The target was a universal stress protein from Telmatobacter sp. DSM 110680, and the sequence used may represent a single domain of it. The binding site was a largely helical surface with adjoining loops, where aromatic and aliphatic side chains lay among several glutamates.

Target sequence: MYKKIMIAFDESAEAKHALSIAVELARVLKADLRILTVSEPLPVYAAFMDSELPGARQALLEERNAFYRNLQSEGIKRAEEHEIAVEGIIVEGDEVQAIIDQIAKWGAELLVIGRRHHSGTVSRVWGGTVHNIAERVQCSILAVS

Starting binder sequence: MRRRRRRRYERLKRAAQKVYEMAAEEEERLRRRGGAGELKRDERFLERLFSLFMDELERVRREDR

The predicted pose of the binder on its target:
């Protein structure tokens, strides 16, 4: 019986469906639900913006942070509409590593994650995200399509 | 609604990428002429890059208000 459920939540349609599943599972199982969103690092050319266009890098940071905060608020609001109290976590970094680290840190027993089909901004690892996580964690994984 | 919030950040990322690409093309052009550091000294070019990015930022912020 799962008592600690983590949902890796991003802006994809698959993740939104996965969130609905995770919320329902947490409700039925009376489990704690934690919503993890991994914030992408700024592009490597952000250093150029810092040196050549004063203020532009900061504006990009603010919009990125607003985007991920709004995404988290959406997930939390949905869980609360189903009477599930949740903790939301935003971490910046590599998606696979951040998920692995947060699973270990909290002791998640089930990871719920949306399966991306053919697209993603991190093309060289996205197709294998679930696979790469499964090799390195001890918890159960539910991949939702 | 959600598409508009997602689009704000994506549009600004795209603007930043375009600015970077324009700067890289100008640096390549200057390098062919033997002047690798002169991009920083062309204030008209830098002002154009700044305007492109800031125009998009203003559009993004206005659309959600």
């Amino acid at each position: 019986m799962y008592k600690k459920i983590m949902i890796a939540f991003d802006e994809s349609a698959e993740a939104k469906h996965a969130l609905s599943i995770a919320v329902e599972l947490a409700r039925v199982l009376k489990a704690d639900l934690r919503i993890l969103t991994v914030s992408e690092p700024l592009p490597v050319y952000a250093a150029f913006m810092d040196s050549e266009l004063p203020g532009a890098r900061q504006a990009l940071l603010e919009e990125r942070n607003a985007f991920y905060r709004n995404l988290q608020s959406e997930g939390i609001k949905r869980a609360e509409e189903h009477e599930i109290a949740v903790e939301g976590i935003i971490v910046e970094g590599d998606e696979v590593q951040a998920i692995i680290d947060q699973i270990a840190k909290w002791g998640a027993e089930l990871l719920v994650i949306g399966r991306r089909h053919h697209s993603g901004t991190v093309s060289r690892v996205w197709g294998g995200t679930v696979h790469n996580i499964a090799e390195r964690v001890q918890c159960s994984i539910l991949a939702v399509s | 609604m959600r598409r508009r919030r997602r689009r704000r950040y994506e549009r600004l990322k795209r603007a930043a990428q375009k600015v970077y690409e324009m700067a890289a093309e100008e640096e390549e052009r200057l390098r062919r002429r033997g002047g690798a550091g002169e991009l920083k000294r062309d204030e008209r070019f830098l002002e154009r890059l700044f305007s492109l990015f800031m125009d998009e930022l203003e559009r993004v912020r206005r659309e959600d208000r």

The starting design, a 65-residue minibinder built around two helices, could not be placed on the target with confidence. All structures and outcomes described here were computed, and none was measured in an experiment. Each candidate was made from, and compared with, the best design up to that point, called the working design. Mutations always refer to the binder, and target residues are marked as such.

## Candidate 1: position 54

Met54Phe, in the second helix, ranked better than the starting design. The complex now had a credible pose, with Phe54 lying against target Gly55 and Ala56. These small residues leave the backbone exposed, and a flat, rigid ring plausibly covered it better than a flexible methionine. This candidate became the working design.

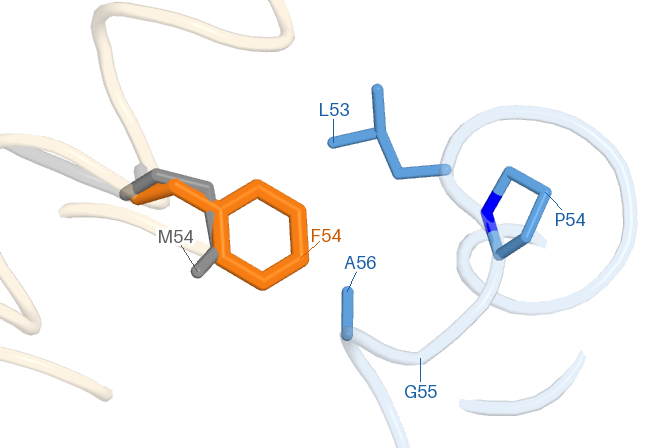
Met54Phe near target Leu53, Pro54, Gly55 and Ala56, with the old side chain in gray, the new one in orange and target residues in blue. These views use one predicted model apiece and draw its polar contacts as dashes; the text follows the consensus of the predictions, so the two can differ.

## Candidate 2: position 16

Ala16Met gave a predicted loss and was discarded. Ala16, in the first helix, had rested against target Met49, whereas the variant could not be positioned reliably. A methyl group allows a helix to approach closely, and there was probably too little room for a longer side chain.

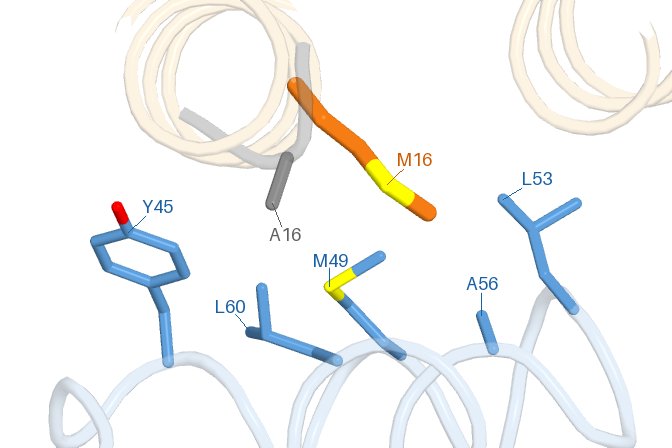
Ala16Met, overlaid on the earlier pose, near target Tyr45, Met49, Leu53, Ala56 and Leu60.

## Candidate 3: positions 53, 57 and 61

With Phe53Tyr/Leu57Phe/Arg61Asp, the modelled interface deteriorated sharply. Along the second helix, Phe53 had contacted target Met49, Ala56 and Ala59, Leu57 had met target Ala59 and Glu63, and Arg61 had formed salt bridges with target Glu62 and Glu63. No dependable pose remained. Placing an aspartate beside those glutamates was a likely cause, although the three mutations could not be separated. The working design stood.

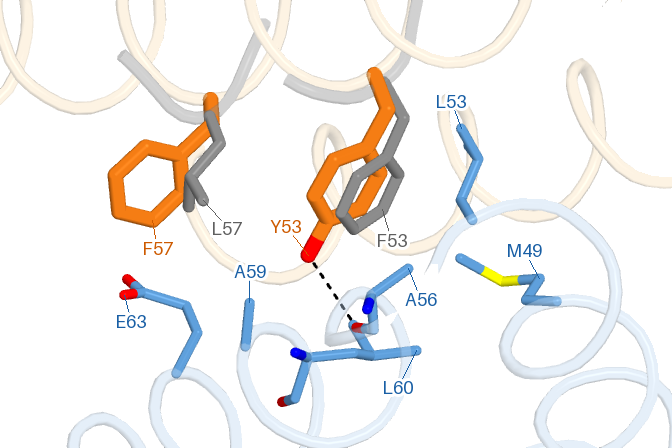
Phe53Tyr and Leu57Phe near target Met49, Leu53, Ala56, Ala59, Leu60 and Glu63.

## Candidate 4: positions 5, 6 and 12

Arg5Met/Arg6Gln/Leu12Asp scored far below the working design and was dropped. In the first helix, Arg5 had touched target Asn70, Arg6 had paired with target Glu11, and Leu12 had packed against target Leu60 and Glu63. The variant's placement was uncertain. Either the loss of a salt bridge or the burial of a carboxylate beside a leucine and a glutamate could have contributed.

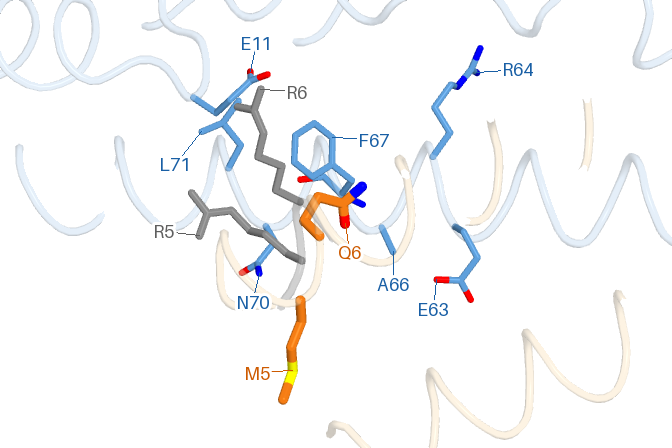
Arg5Met and Arg6Gln, overlaid on the earlier pose, near target Glu11, Glu63, Arg64, Phe67, Asn70 and Leu71.

## Candidate 5: positions 2 and 5

Arg2Ala/Arg5Ser produced a large predicted gain. Arg2 had made no lasting contact, but Ala2 nestled against target Asn70, Leu71 and Glu74, with a backbone hydrogen bond to the glutamate. Where Arg5 had simply leaned on target Asn70, Ser5 hydrogen-bonded to it and packed against target Phe67. Binder Met1 also reached target Asn70, and binder Phe53 gained target Leu53.

Shortening the two side chains apparently let the start of the first helix settle onto the target. Both mutations were carried forward in the new working design.

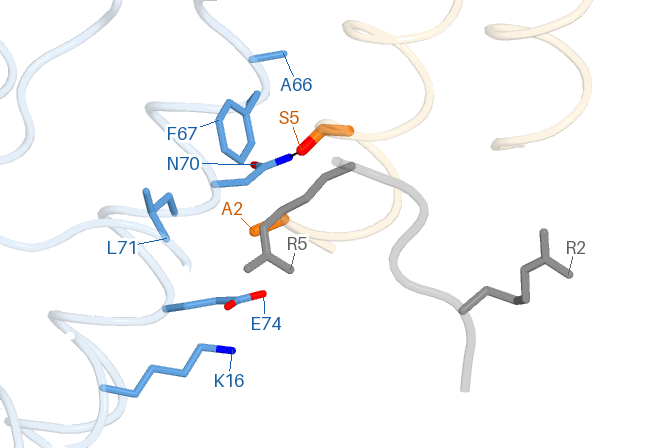
Arg2Ala and Arg5Ser near target Ala66, Phe67, Asn70, Leu71 and Glu74.

## Candidate 6: positions 9 and 20

Tyr9Asn/Tyr20Glu was predicted to diminish binding greatly. Tyr9 had hydrogen-bonded to target Glu40 and packed against target Glu40, Glu63 and Arg64, while Tyr20, further along the first helix, had joined the rings of target Tyr45 and Phe48. Without them, no trustworthy pose was found. Smaller polar residues presumably could not replace this aromatic surface, though the share of each was unknown. Both tyrosines were kept.

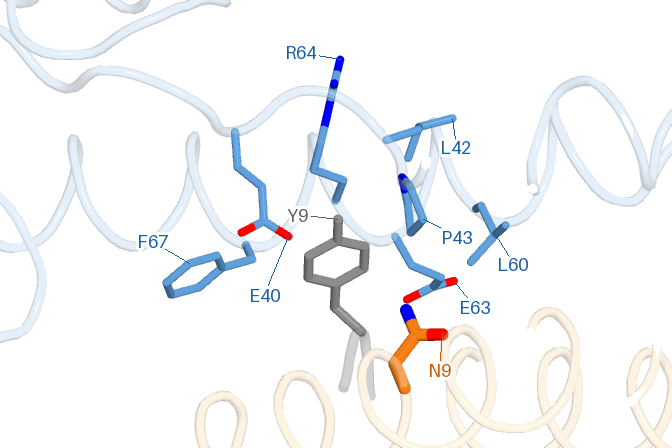
Tyr9Asn, overlaid on the earlier pose, near target Glu40, Leu42, Pro43, Leu60, Glu63, Arg64 and Phe67.

## Candidate 7: positions 13, 17 and 20

Lys13Met/Gln17Leu/Tyr20Leu ranked far worse and was set aside. Met13 kept the lysine's contact with target Pro43 and added target Tyr45 and Leu60, including a backbone hydrogen bond to the tyrosine, but gave up the salt bridge to target Glu40. Leu17 lay against target Tyr45 as the glutamine had, and Leu20 retained target Tyr45 and Phe48 while adding target Met49.

Elsewhere, binder Arg6 picked up target Glu40 and Tyr68, but Ala2 left target Asn70 and Leu71, and Ser5 lost its hydrogen bond. The helix seemed to have shifted, and its extra hydrophobic contacts did not compensate.

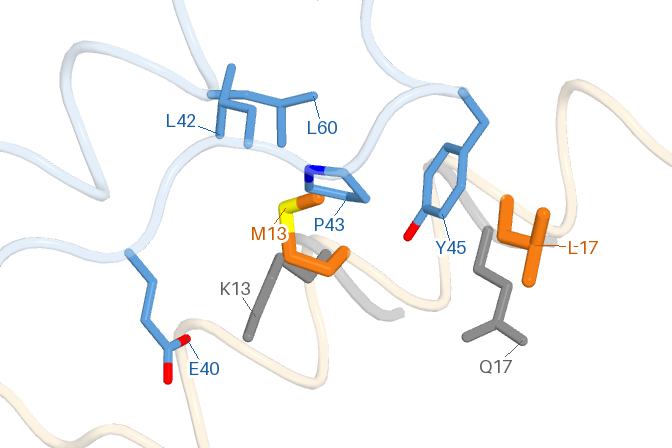
Lys13Met and Gln17Leu near target Glu40, Leu42, Pro43, Tyr45 and Leu60.

## Candidate 8: position 46

Leu46Ile left the ranking essentially unchanged and was not retained. In the second helix, the leucine had only grazed target Glu52, and the isoleucine grazed target Glu52 and Leu53. Binder Phe53 lost its contact with target Leu53, at no evident cost. Side-chain branching seemed to matter little at this edge of the interface.

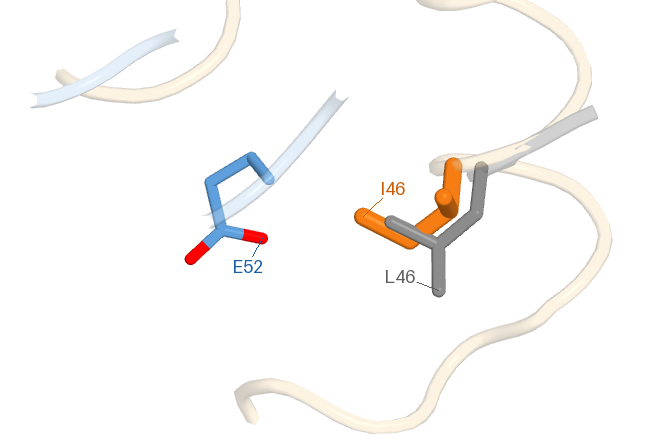
Leu46Ile beside target Glu52.

## Candidate 9: position 30

Leu30Gln scored level with the working design, which stayed in place. Neither residue, late in the first helix, engaged the target consistently, which probably explained why a polar side chain served as well as a hydrophobic one.

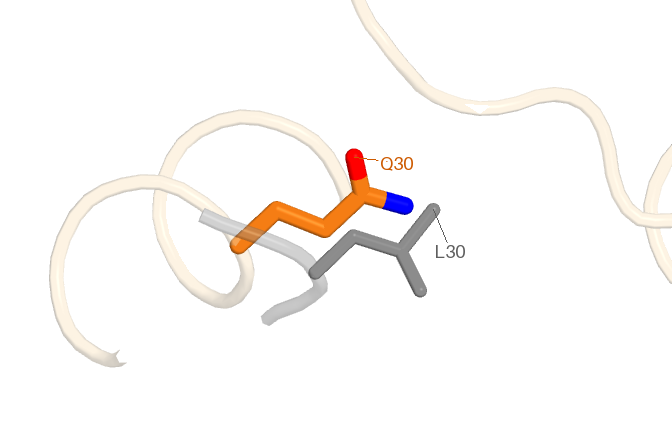
Leu30Gln, with no target residue close enough to be drawn.

## Candidate 10: position 49

The modelled interface deteriorated with Leu49Phe. Leu49, in the second helix, had brushed target Leu53, and the phenylalanine packed against it fully, while binder Phe53 lost its own contact with that residue. The larger ring may have crowded its neighbour, but the same contact had vanished harmlessly in candidate 8, so the explanation was incomplete. Leucine was retained.

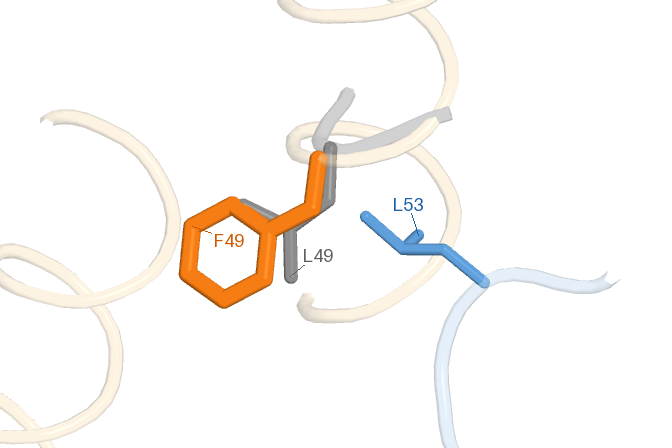
Leu49Phe beside target Leu53.

## Candidate 11: positions 9 and 49

Tyr9Phe/Leu49Asn brought a large predicted loss and was rejected. Phe9 preserved the tyrosine's packing and added target Leu42, but had no hydroxyl to offer target Glu40. Asn49, like the leucine, made only glancing contact with target Leu53. Binder Glu10 came close to the like charge of target Glu40, and Ala2 exchanged target Glu74 for Phe67.

The missing hydrogen bond was an attractive explanation. However, asparagine is also a poorer helix former than leucine, so the mutation at position 49 could have contributed.

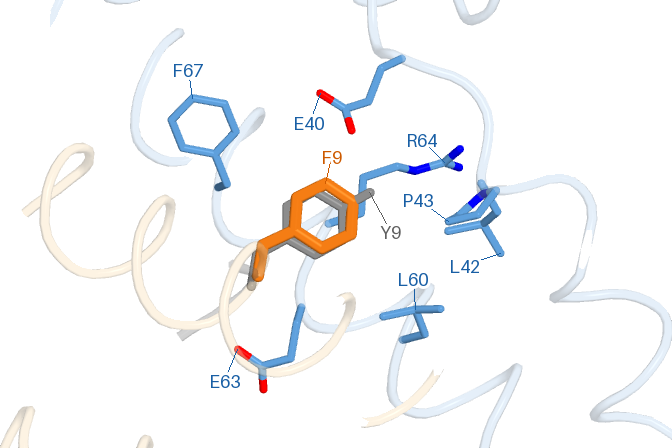
Tyr9Phe near target Glu40, Leu42, Pro43, Leu60, Glu63, Arg64 and Phe67.

## Candidate 12: positions 2 and 8

Ala2Arg/Arg8His ranked worse, and the working design was kept. The restored Arg2 held none of the alanine's contacts with target Asn70, Leu71 and Glu74. His8, shorter and mostly uncharged, lost the salt bridge from Arg8 to target Glu63. Binder Met1 and Ser5 also lost their respective packing and hydrogen bond with target Asn70, and Arg6 moved toward target Glu40. The pattern suggested that the start of the helix had lifted, although either mutation might have lowered the rank.

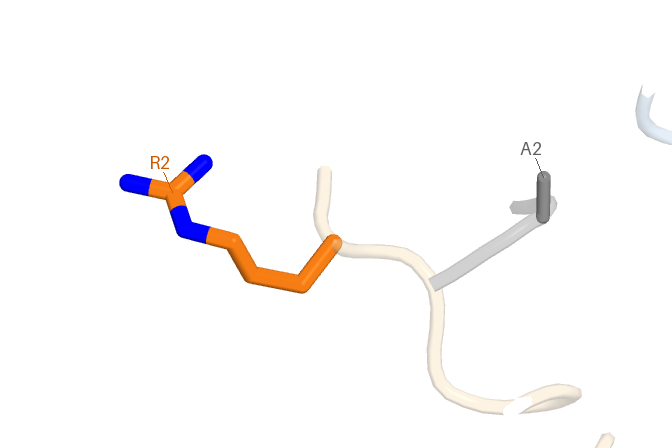
Ala2Arg, with the earlier binder overlaid on the new pose and no target residue close enough to be drawn.

## Candidate 13: positions 2, 5 and 50

Ala2Arg/Ser5Arg/Phe50Tyr scored far below the working design and went no further. Arg2 again found no stable partner, and Arg5 lay against target Asn70 without the serine's hydrogen bond or its contact with target Phe67. In the second helix, Tyr50 pressed on target Leu53, which Phe50 had only skimmed. The tyrosine's effect was not isolated, but the result mirrored candidate 5 and supported a preference for small residues at the start of the first helix.

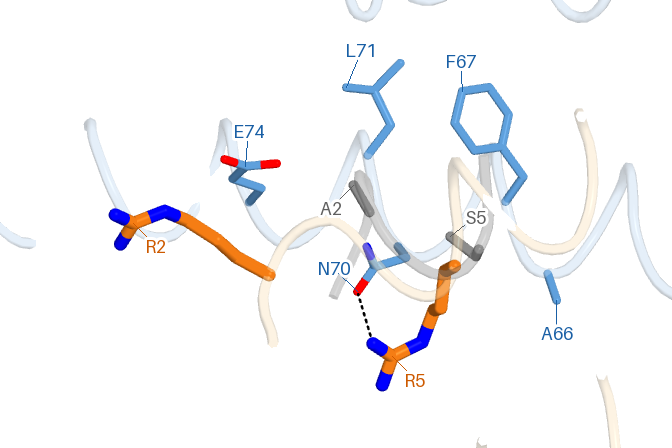
Ala2Arg and Ser5Arg near target Ala66, Phe67, Asn70, Leu71 and Glu74.

## Candidate 14: positions 28 and 50

Glu28Ala/Phe50Ala gave neither a predicted gain nor a loss, and was not adopted. Position 28, in the first helix, stayed clear of the target. Ala50 remained in marginal contact with target Leu53, as the phenylalanine had been, while binder Phe53 lost that residue. The ring at position 50 therefore appeared dispensable.

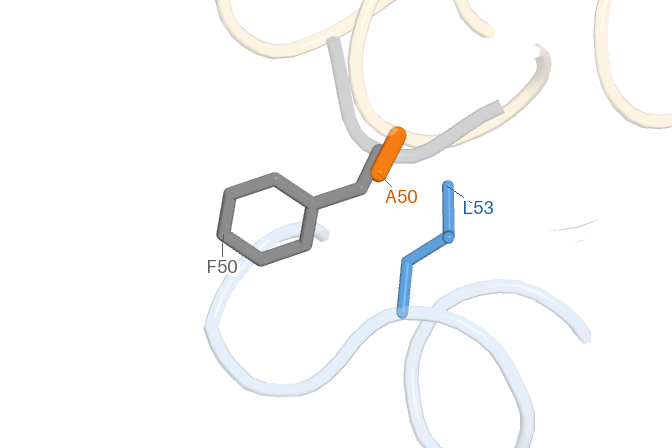
Phe50Ala beside target Leu53.

## Candidate 15: positions 1, 50 and 53

Met1Ser/Phe50Ala/Phe53Tyr was predicted to boost binding. Tyr53 kept the packing on target Met49 and Ala56, gave up target Leu53, Ala59 and Leu60, and formed a hydrogen bond to the backbone of target Ala56. Ser1 lightly touched target Asn70 and Glu74, where Met1 had packed on the asparagine. Ala50 stayed peripheral, and binder Leu49 closed on target Leu53 as Val19 withdrew from it.

Since Phe50Ala had been part of a neutral pair, the gain more likely came from position 1 or 53, perhaps through the new hydrogen bond. The result also suggested that Tyr53 had not by itself caused the loss in candidate 3. All three mutations entered the working design.

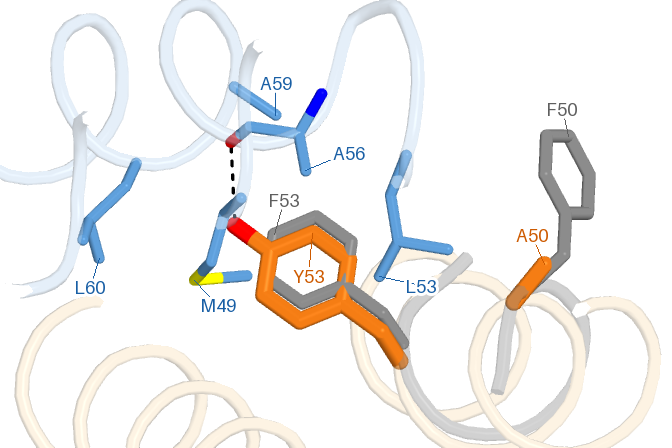
Phe53Tyr and Phe50Ala near target Met49, Leu53, Ala56, Ala59 and Leu60.

## Candidate 16: position 36

Ala36Gly ranked about the same and was not carried forward. The residue sat in the loop between the helices and made no persistent target contact in either form. Any added flexibility appeared to have little effect on the interface.

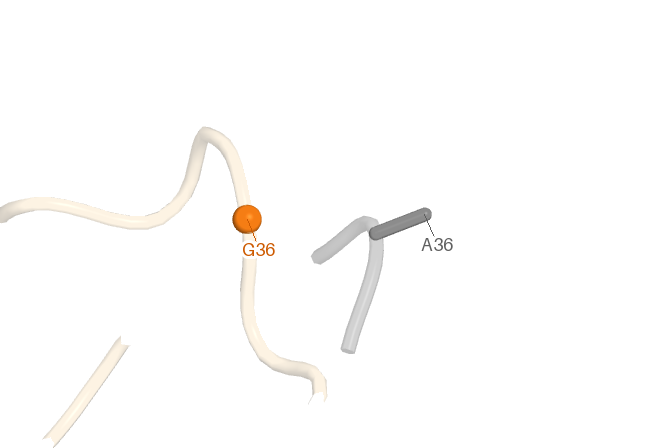
Ala36Gly, with no target residue close enough to be drawn.

## Candidate 17: positions 30 and 36

With Leu30Gln/Ala36Gly, the modelled interface neither improved nor deteriorated. Both positions remained away from the target, and two individually neutral mutations were also neutral together. The working design was unchanged.

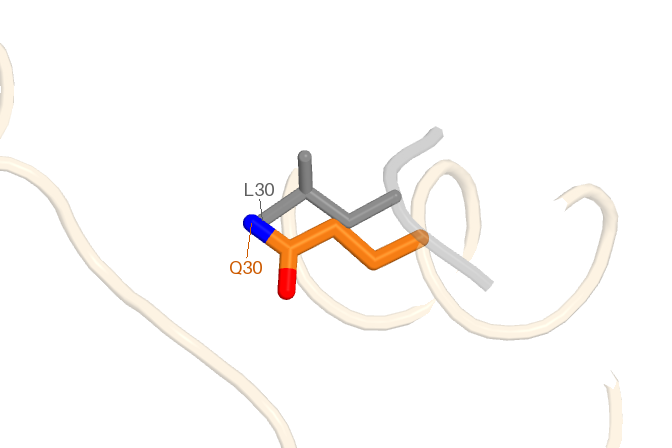
Leu30Gln, with no target residue near enough to appear.

## Candidate 18: positions 46 and 64

Leu46Lys/Asp64Ala scored on a par with the working design and was not kept. Lys46 skirted target Glu52 and Leu53 as the leucine had, forming no salt bridge, and position 64, at the end of the second helix, had no regular partner. Binder Tyr53 gained target Leu53, while the loop residue Arg41 lost its salt bridge to target Glu52. These changes were either minor or offset each other.

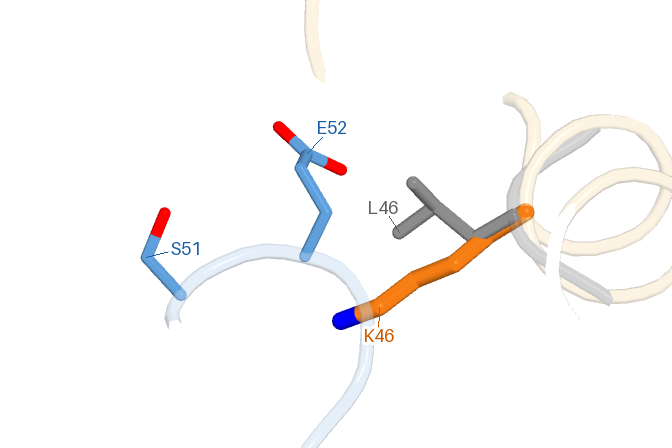
Leu46Lys near target Ser51 and Glu52.

## Candidate 19: positions 17 and 46

Gln17Leu/Leu46Lys made no appreciable difference to predicted binding, so it was not adopted. Leu17 packed on target Tyr45 just as Gln17 had, Lys46 only grazed target Leu53, and binder Tyr53 again reached that leucine. This tolerance pointed to Lys13Met or Tyr20Leu as the likelier source of the loss in candidate 7.

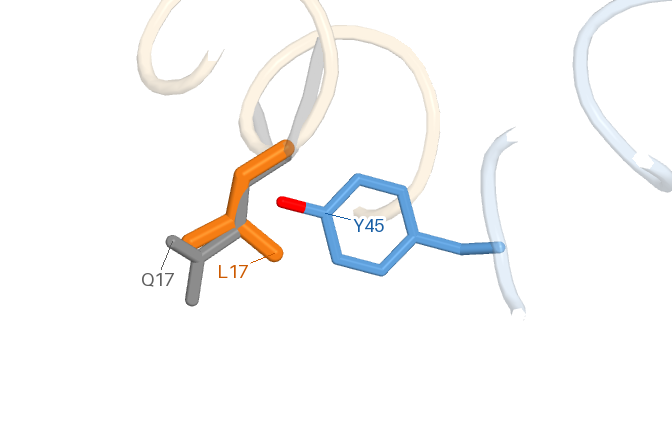
Gln17Leu beside target Tyr45.

## The final design

The best design overall was candidate 15, which carried Met1Ser/Arg2Ala/Arg5Ser/Phe50Ala/Phe53Tyr/Met54Phe. It ranked far better than the starting design, and its interface was predicted with confidence.

Final binder sequence: SARRSRRRYERLKRAAQKVYEMAAEEEERLRRRGGAGELKRDERFLERLASLYFDELERVRREDR

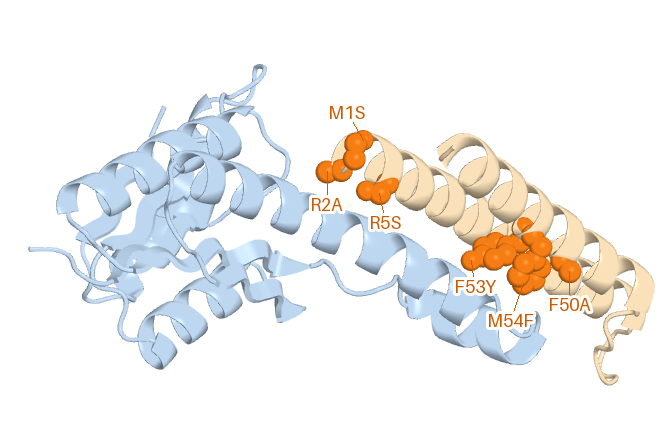
The final complex, with the target in pale blue, the binder in pale orange and side chains that differ from the start as orange spheres.

## What the predictions favored

Along the first helix, the predictions favored small residues where the binder approached the target closely: Ala2 and Ser5 against target Phe67, Asn70, Leu71 and Glu74, and Ala16 against target Met49. Between them, Tyr9 offered both a ring and a hydroxyl to target Glu40, and Leu12 covered target Ala59 and Leu60. Further on, Tyr20 met target Tyr45 and Phe48. On the second helix, the preferred arrangement placed Tyr53 and Phe54 over the target surface around Met49, Gly55 and Ala56, flanked by leucines at 49 and 57.

Positive side chains complemented the target's glutamates, with Arg6 pairing with target Glu11, Arg8 with target Glu63, Lys13 with target Glu40, and Arg61 with target Glu62 and Glu63. The evidence for these, and for positions 9, 12, 20 and 57, came only from combined mutations. Positions 17, 28, 30, 36, 46 and 64 tolerated the substitutions tried, and position 50 needed no ring.

The predictions disfavored arginines at the start of the first helix in place of Ala2 and Ser5, added bulk at 16 or 49, and combinations that introduced acidic residues into the interface or removed its salt bridges and the hydrogen bond of Tyr9. Additional hydrophobic contact was not in itself enough to improve a design.